User: A phenylalanine sits on one of the target's strands, a hydrophobic spot surrounded by acidic side chains. The target is a DUF3107 family protein from Actinomycetota: MSDKLKAVIQLKGTSKEYTLEIENKSNFLEEIKIAIKENDIFEFSDDEGEYAIIGASISSIEFINPEGEKKAGF

The starting binder is a nanobody, numbered sequentially: DVQLVESGGGSVQAGGSLRLSCAASGRTSRLRSVAWFRQAPGKEREFVVAIGLRAGSTSYADSVKGRFTISVDNAKDTVYLQMNSLKPEDTAVYYCAANTLYEADYSKARYWGLGTQVTVSS

Backbone model:
Amino acid sequence: MSDKLKAVIQLKGTSKEYTLEIENKSNFLEEIKIAIKENDIFEFSDDEGEYAIIGASISSIEFINPEGEKKAGF
Amino acid sequence: DVQLVESGGGSVQAGGSLRLSCAASGRTSRLRSVAWFRQAPGKEREFVVAIGLRAGSTSYADSVKGRFTISVDNAKDTVYLQMNSLKPEDTAVYYCAANTLYEADYSKARYWGLGTQVTVSS
């Protein structure tokens, strides 16, 4: 079953956004924290291509739950 | 490039244990994740477990939680799968897979080993 949880990454100084599927918030955030802490790049892909962004350039991350899946009390 | 070689497979009775190894060679410094998959005859390949090589975060399939443990020996560029409390339904060819970028669907891994057979008899 495909994981439909998504993250939106915004970069400093621009309105450019990157949206990608993620496994879960905790594992994703640990990877982002390491990229920032080590002055490293974060590499990922989507249906249109592969991307490399500078961890330190990330300004915010928004998480989007699957739209077709609403659960009372979740 | 990267090559993955699995080892440690074999036959064991139900309730027993096995430890699989996935040795990576080549340009391994760019690897970001390693996963184990398995495939039984006549069945689709299924996800078992994955580990992020930088953060150490893990993800286990429900069917193996509490019985299987993934770990990494960075000095040997080797990932291990400790399999305890084995059941006949764990019988399969086990594959090691690795990727160089973040990818939530581990089945899209760029590098795959040839697999090692695990047989669990009752």

How do they meet?

Reply: That phenylalanine is the target's F42. The nanobody's CDR3 lies against it and the neighbouring strand residues, while CDR2 faces a helix. All structures and outcomes here are computed predictions, with no laboratory measurement behind them. Each mutant is compared with the template, the best design so far. Edits are always in the nanobody, and the residues they contact are the target's.

User: Take R32→Y/G52→R/L101→Y. R32 in CDR1 grazes D40, G52 in CDR2 grazes E31, and L101 in CDR3 rests on E43, F44 and E50. How does this mutant stack up?

Reply: Far ahead in predicted binding, so it becomes the template. Y32 lies against E31 and F42 and hydrogen-bonds to E43, R52 forms a salt bridge with E23, and Y101 covers E43, F44 and S45. Broad rings on the strand and added charge pairing plausibly share the credit.

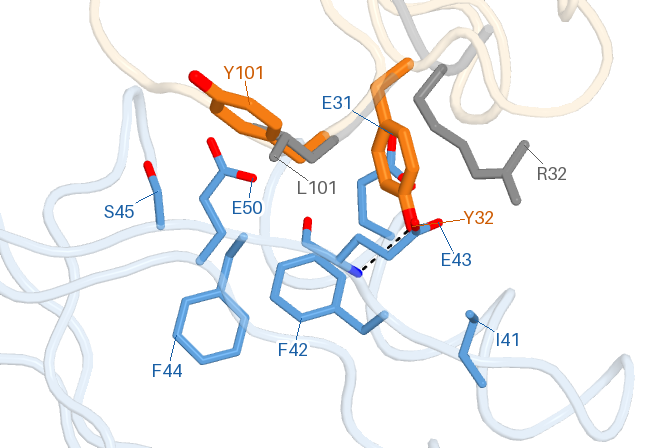
L101→Y and R32→Y near target F42, E43 and F44, with old side chains gray, new ones orange and target residues blue. Dashes in these pictures mark polar contacts in a single prediction; the discussion ignores those that don't recur across predictions.

User: In A55→I/T100→P, A55 touches E30 on the helix and T100 skims E43. Better, worse or a tie?

Reply: A predicted tie, so the template stays. I55 also reaches N27 and E31, but the nanobody's R54 loses its salt bridge to D40. Gains and losses may cancel.

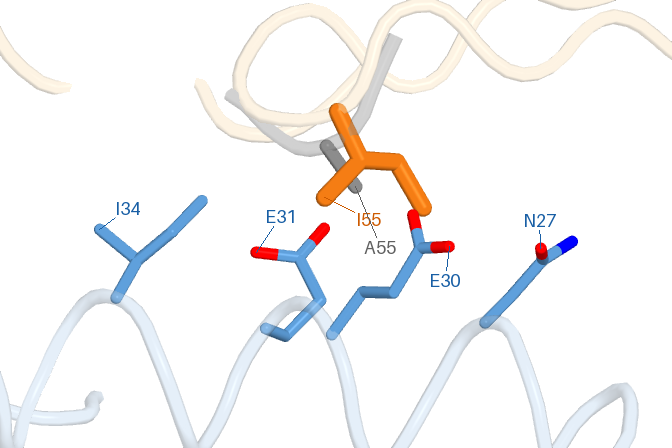
A55→I beside target N27, E30 and E31.

User: Y32→R/S33→T/Y101→K replaces both tyrosines on the strand, plus a serine with no steady contact. Does affinity improve?

Reply: No, predicted affinity is far poorer. R32 pairs with D40 and K101 with E50, but position 32 loses F42 and its hydrogen bonds to E43. Salt bridges apparently cannot replace what the rings provide.

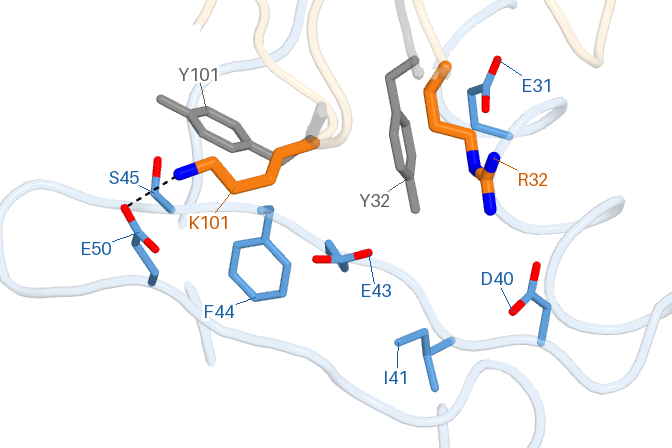
Y101→K and Y32→R near target D40, E43 and E50.

User: Next is Y102→D/Y106→D in CDR3. Y102 nestles among I22, F28 and F42 and pairs its backbone with E43, while Y106 hydrogen-bonds to E23. Positive, negative or null?

Reply: Strongly negative, most likely, and the model cannot place the nanobody reliably. Short, charged side chains probably suit neither the hydrophobic patch nor the acid beside it.

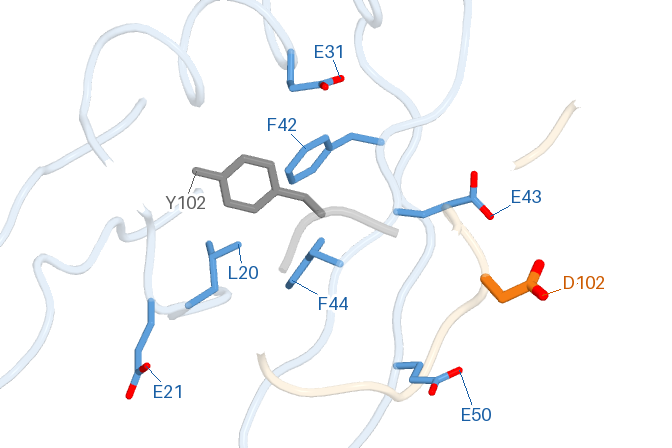
Y102→D laid onto the template's pose, near target L20, F42 and F44.

User: Would you expect Y101→T/A104→V to help? Y101 covers E43 to S45, and A104 sits against E21 and I22.

Reply: No, it should hinder engagement considerably. T101 still touches E43 and F44, and V104 adds E23, which the nanobody's Y106 no longer lies against. A lost ring or crowding at 104 could be responsible.

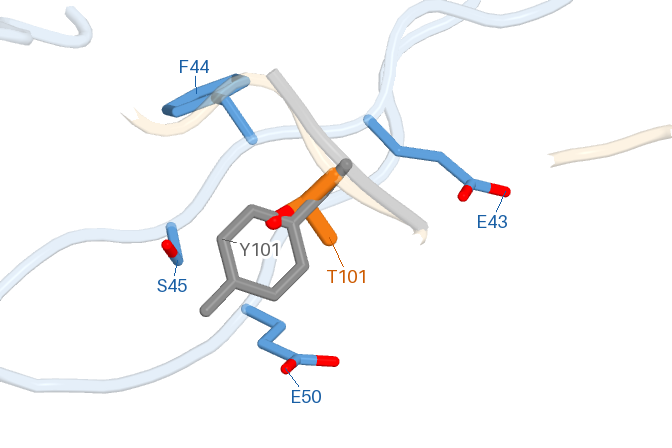
Y101→T beside target E43, F44, S45 and E50.

User: In Y32→D/S59→D/T100→D, Y32 grips F42 and E43, S59 hydrogen-bonds to E23, and T100 brushes E43. What happens to the bound state?

Reply: It is predicted to be greatly destabilised. D32 lands near E31 and D59 near E23, suggesting repulsion between like charges. D100 makes no lasting contact.

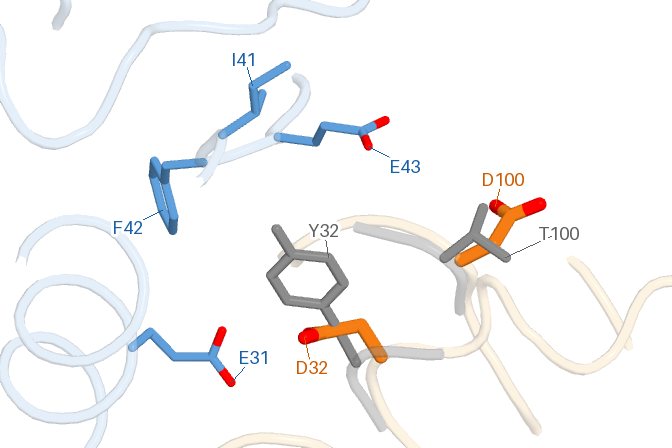
Y32→D and T100→D near target E31, F42 and E43.

User: Y32→R/Y101→E swaps the rings lying along F42 to S45 for opposite charges. Ahead of the template or behind?

Reply: Behind, by prediction. R32 pairs with D40, and E101 keeps E43 and F44 while hydrogen-bonding to S45. The drop is milder than for the mutant carrying K101, so charge alone seems a poor guide at 101.

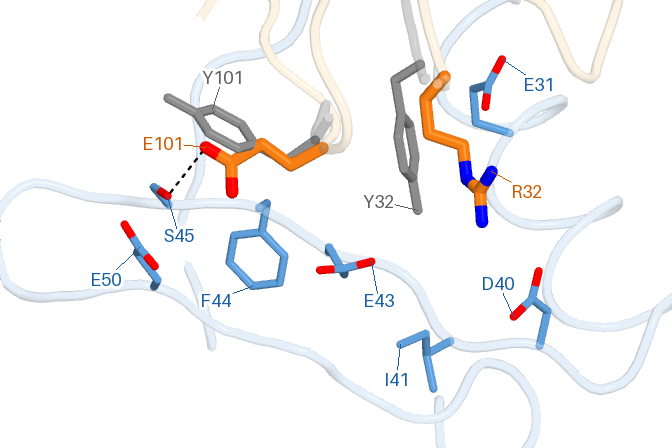
Y101→E and Y32→R near target D40, F44 and S45.

User: Y32→K/R52→G/Y102→T alters both tyrosines touching F42 and the arginine paired with E23. How would you tag it?

Reply: Far worse in the prediction, with no dependable pose. Losing the cover over F42 together with a salt bridge probably leaves too little to hold the nanobody.

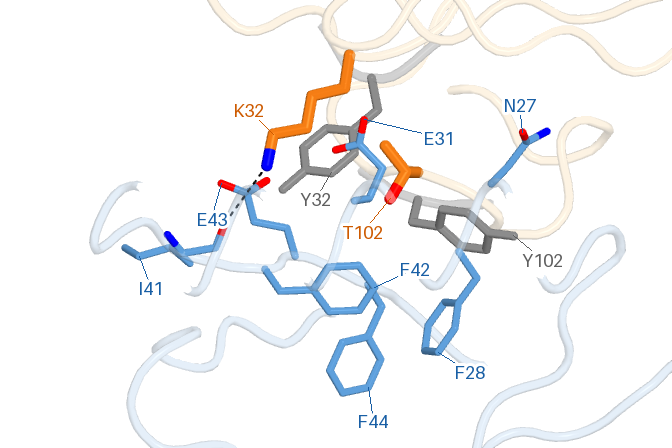
Y102→T and Y32→K near target F28, F42 and E43.

User: In R30→F/S59→E/D105→A, R30 of CDR1 pairs with D40 and E43, S59 bonds to E23, and D105 has no steady partner. Is affinity better?

Reply: No, computed affinity falls sharply. None of the new residues holds a contact, so the loss of the salt bridges and hydrogen bonds is a likely cause.

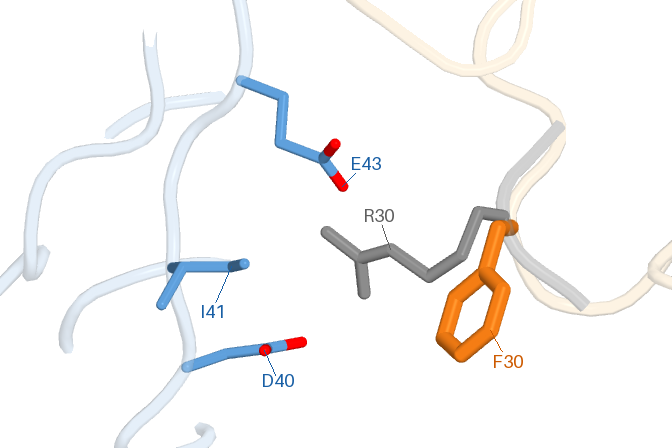
R30→F near target D40, I41 and E43.

User: How do you rate R30→K/A104→S? Besides its salt bridges, R30 bonds to the backbone of I41, and A104 touches E21 and I22.

Reply: Very negative, most likely. S104 keeps its neighbours and adds a bond to the E21 backbone, but K30 finds no stable partner. Arginine's reach and forked tip may matter beyond its charge, though the serine could also contribute.

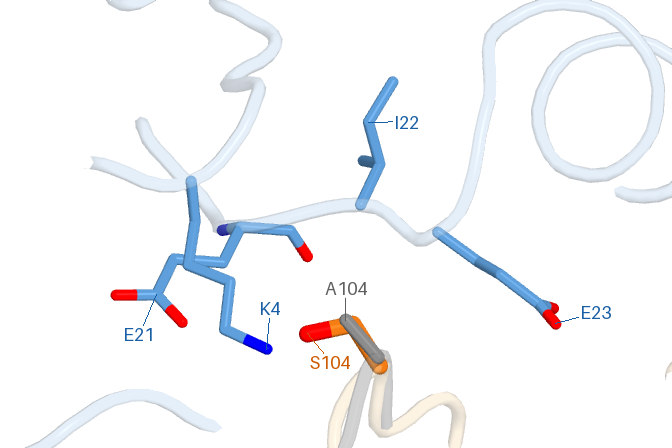
A104→S beside target E21, I22 and E23.

User: Should Y32→N/Y102→L help engagement? Both tyrosines touch F42 and hydrogen-bond to E43's backbone.

Reply: No, it should hinder it severely, and no convincing pose emerges. Leucine is hydrophobic, but it may be too small for that patch, or unable to compensate for losing Y32.

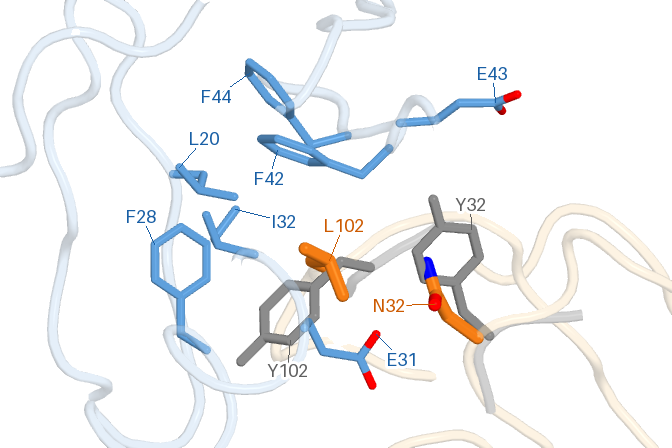
Y102→L and Y32→N near target F28, F42 and F44.

User: With Y101→E/Y106→T, the old rings rest on E43 to S45 and on E23. How does the bound state respond?

Reply: It is destabilised in the model. E101 again bonds to S45, but T106 falls out of contact and the nanobody's S59 also releases E23. A looser hold on that loop may explain part of it.

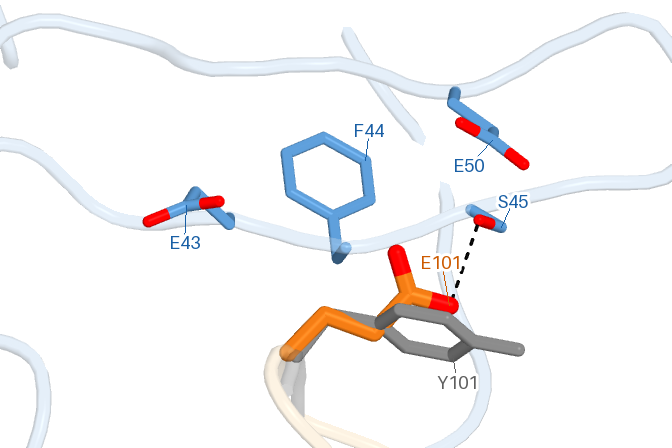
Y101→E beside target E43, F44 and S45.

User: In R52→S/R54→L/Y106→T, R52 and Y106 hold E23, while R54 pairs with E31 and D40 and leans on I34. Where does it place?

Reply: Far behind on predicted binding, without a trustworthy pose. Removing both arginines probably forfeits much of the attraction to this acidic face, on top of losing Y106.

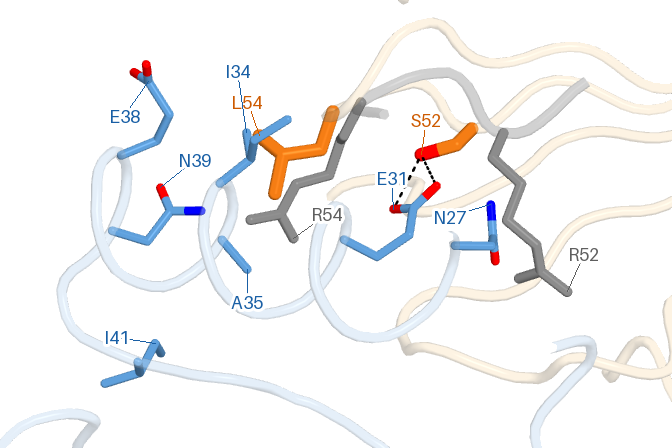
R54→L and R52→S near target N27, E31 and I34.

User: T100→P/E103→N changes residues that only skim E43 and S45, respectively. Better, worse or tied?

Reply: Better, as computed, and this is the new template. N103 hydrogen-bonds to both the side chain and backbone of S45, and Y101 gains a bond to E50, while P100 remains peripheral. A neutral amide plausibly suits this acidic strand better than glutamate, though the edit is not isolated.

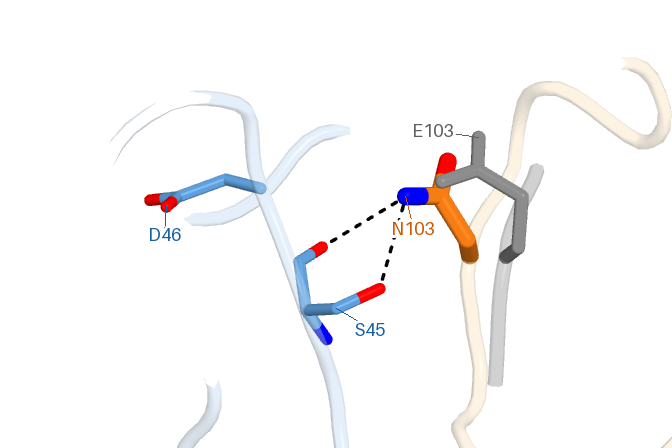
E103→N beside target S45 and D46.

User: Y32→R/Y101→L/N103→E restores starting residues where the template grips F42 to S45 and E50. Does that raise affinity?

Reply: No, expected affinity is much poorer. R32 turns to D40, L101 loses F44 and S45, and E103 bonds only to the side chain of S45. The hold along the strand appears to thin out.

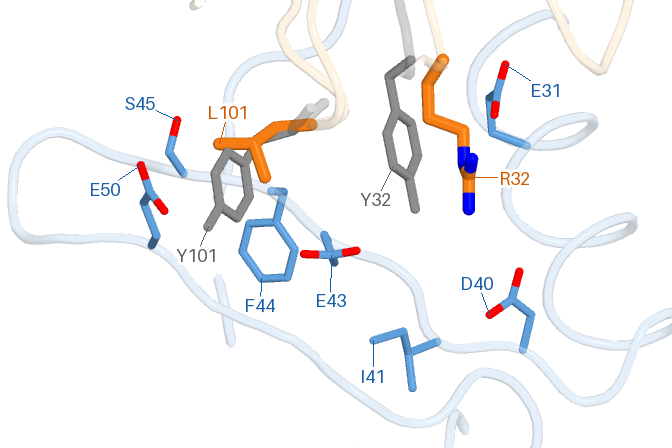
Y101→L and Y32→R near target D40, E43 and E50.

User: In S57→Y/Y102→N/N103→T, S57 bonds to N27, Y102 fills the hydrophobic patch, and N103 holds S45. What is your rating?

Reply: Heavily negative, most likely, with the placement left uncertain. Every mutant lacking Y102 has lost its pose, which suggests an anchor, although each carries other edits too.

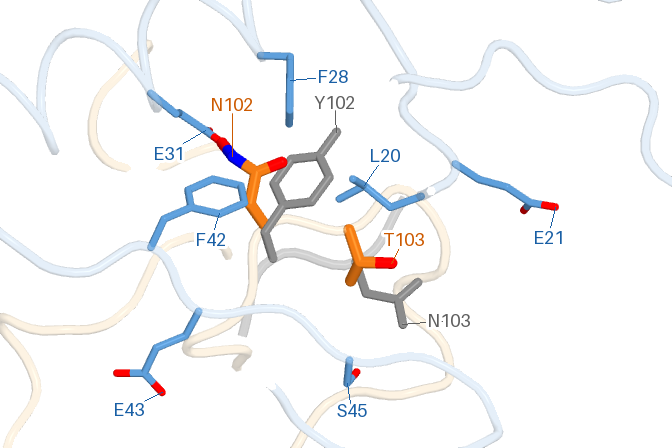
Y102→N and N103→T near target F28, F42 and S45.

User: Would A55→I/P100→D help? A55 now touches N27 and E30, and P100 grazes E43.

Reply: Yes, it should help, and it becomes the template. I55 extends to E31, Y32 gains A35, and D100 hardly touches the target. I55 earlier featured in a tie and D100 in a large loss, so their value seems to depend on context. The contacts do not fully explain the gain.

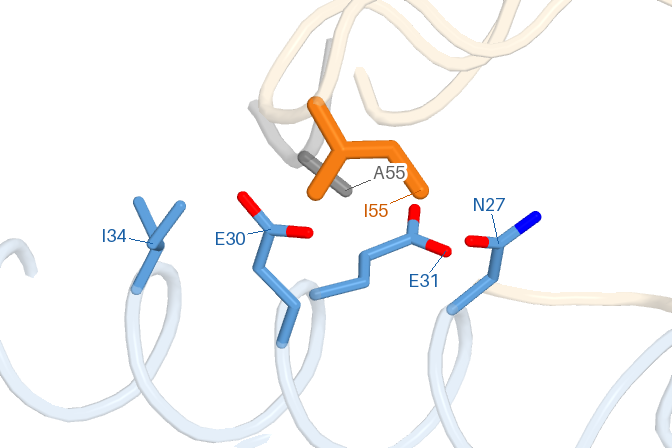
A55→I against target N27, E30, E31 and I34.

User: In R30→S/Y32→R/N103→S, R30 pairs with E43 and touches N39, Y32 spans A35, F42 and E43, and N103 bonds to S45. What is the effect on the complex?

Reply: It is markedly destabilised in the prediction. S30 loses contact, R32 again pairs with D40, and S103 only brushes S45. Shedding so many bonds to the strand is the probable reason.

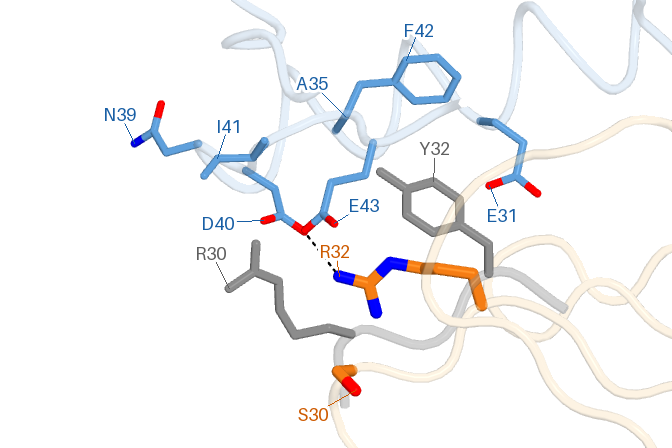
Y32→R and R30→S near target D40, F42 and E43.

User: Y32→H/R52→K changes the ring on A35, F42 and E43 and the arginine bridging E23 and E31. How does it compare?

Reply: Far behind in modelled binding. H32 merely grazes E31, and K52 keeps only E23. Similar chemistry seems insufficient without the original size and reach.

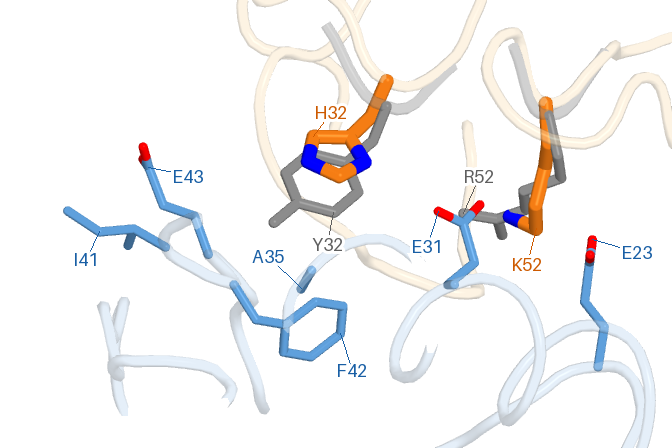
Y32→H and R52→K near target E23, E31 and F42.

User: Which design comes out best, and what does this target want?

Reply: The best carries R32→Y/G52→R/A55→I/T100→D/L101→Y/E103→N. It has a confidently modelled interface and is predicted to bind far better than the start: DVQLVESGGGSVQAGGSLRLSCAASGRTSRLYSVAWFRQAPGKEREFVVAIRLRIGSTSYADSVKGRFTISVDNAKDTVYLQMNSLKPEDTAVYYCAANDYYNADYSKARYWGLGTQVTVSS

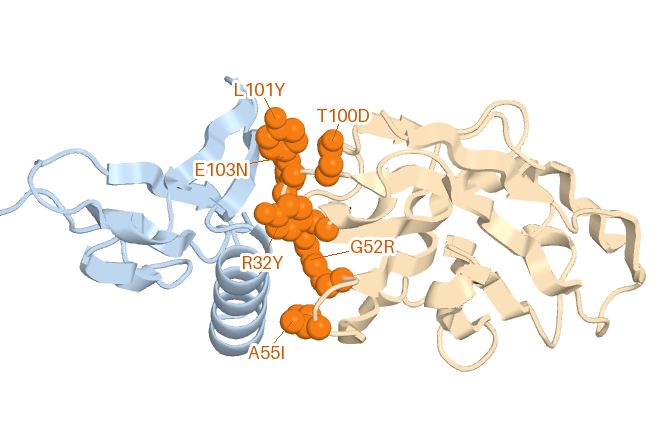
The whole final complex, with the target pale blue, the nanobody pale orange and side chains that differ from the start as orange spheres.

The predictions favor tyrosines over the target's hydrophobic patch and strand. The nanobody's Y102 sits among L20, I22, F28, F42 and F44, pairing its backbone with the strand, while Y32 covers F42 and bonds to E43. Y101 lies along E43 to S45, and Y106 holds E23.

Around that core, they favor arginines facing the target's acids: R30 to E43, R52 to E23 and E31, and R54 to E38. Neutral asparagine at 103 suits S45, isoleucine at 55 fits against the helix, and alanine is the safest choice at 104. Position 100 has little direct role.

Because the edits come in groups, these preferences are inferences. The predictions argue against trading the tyrosines for smaller or charged residues, substituting lysine for the arginines at 30 and 52, and placing acids at 32 or 59, beside the target's glutamates.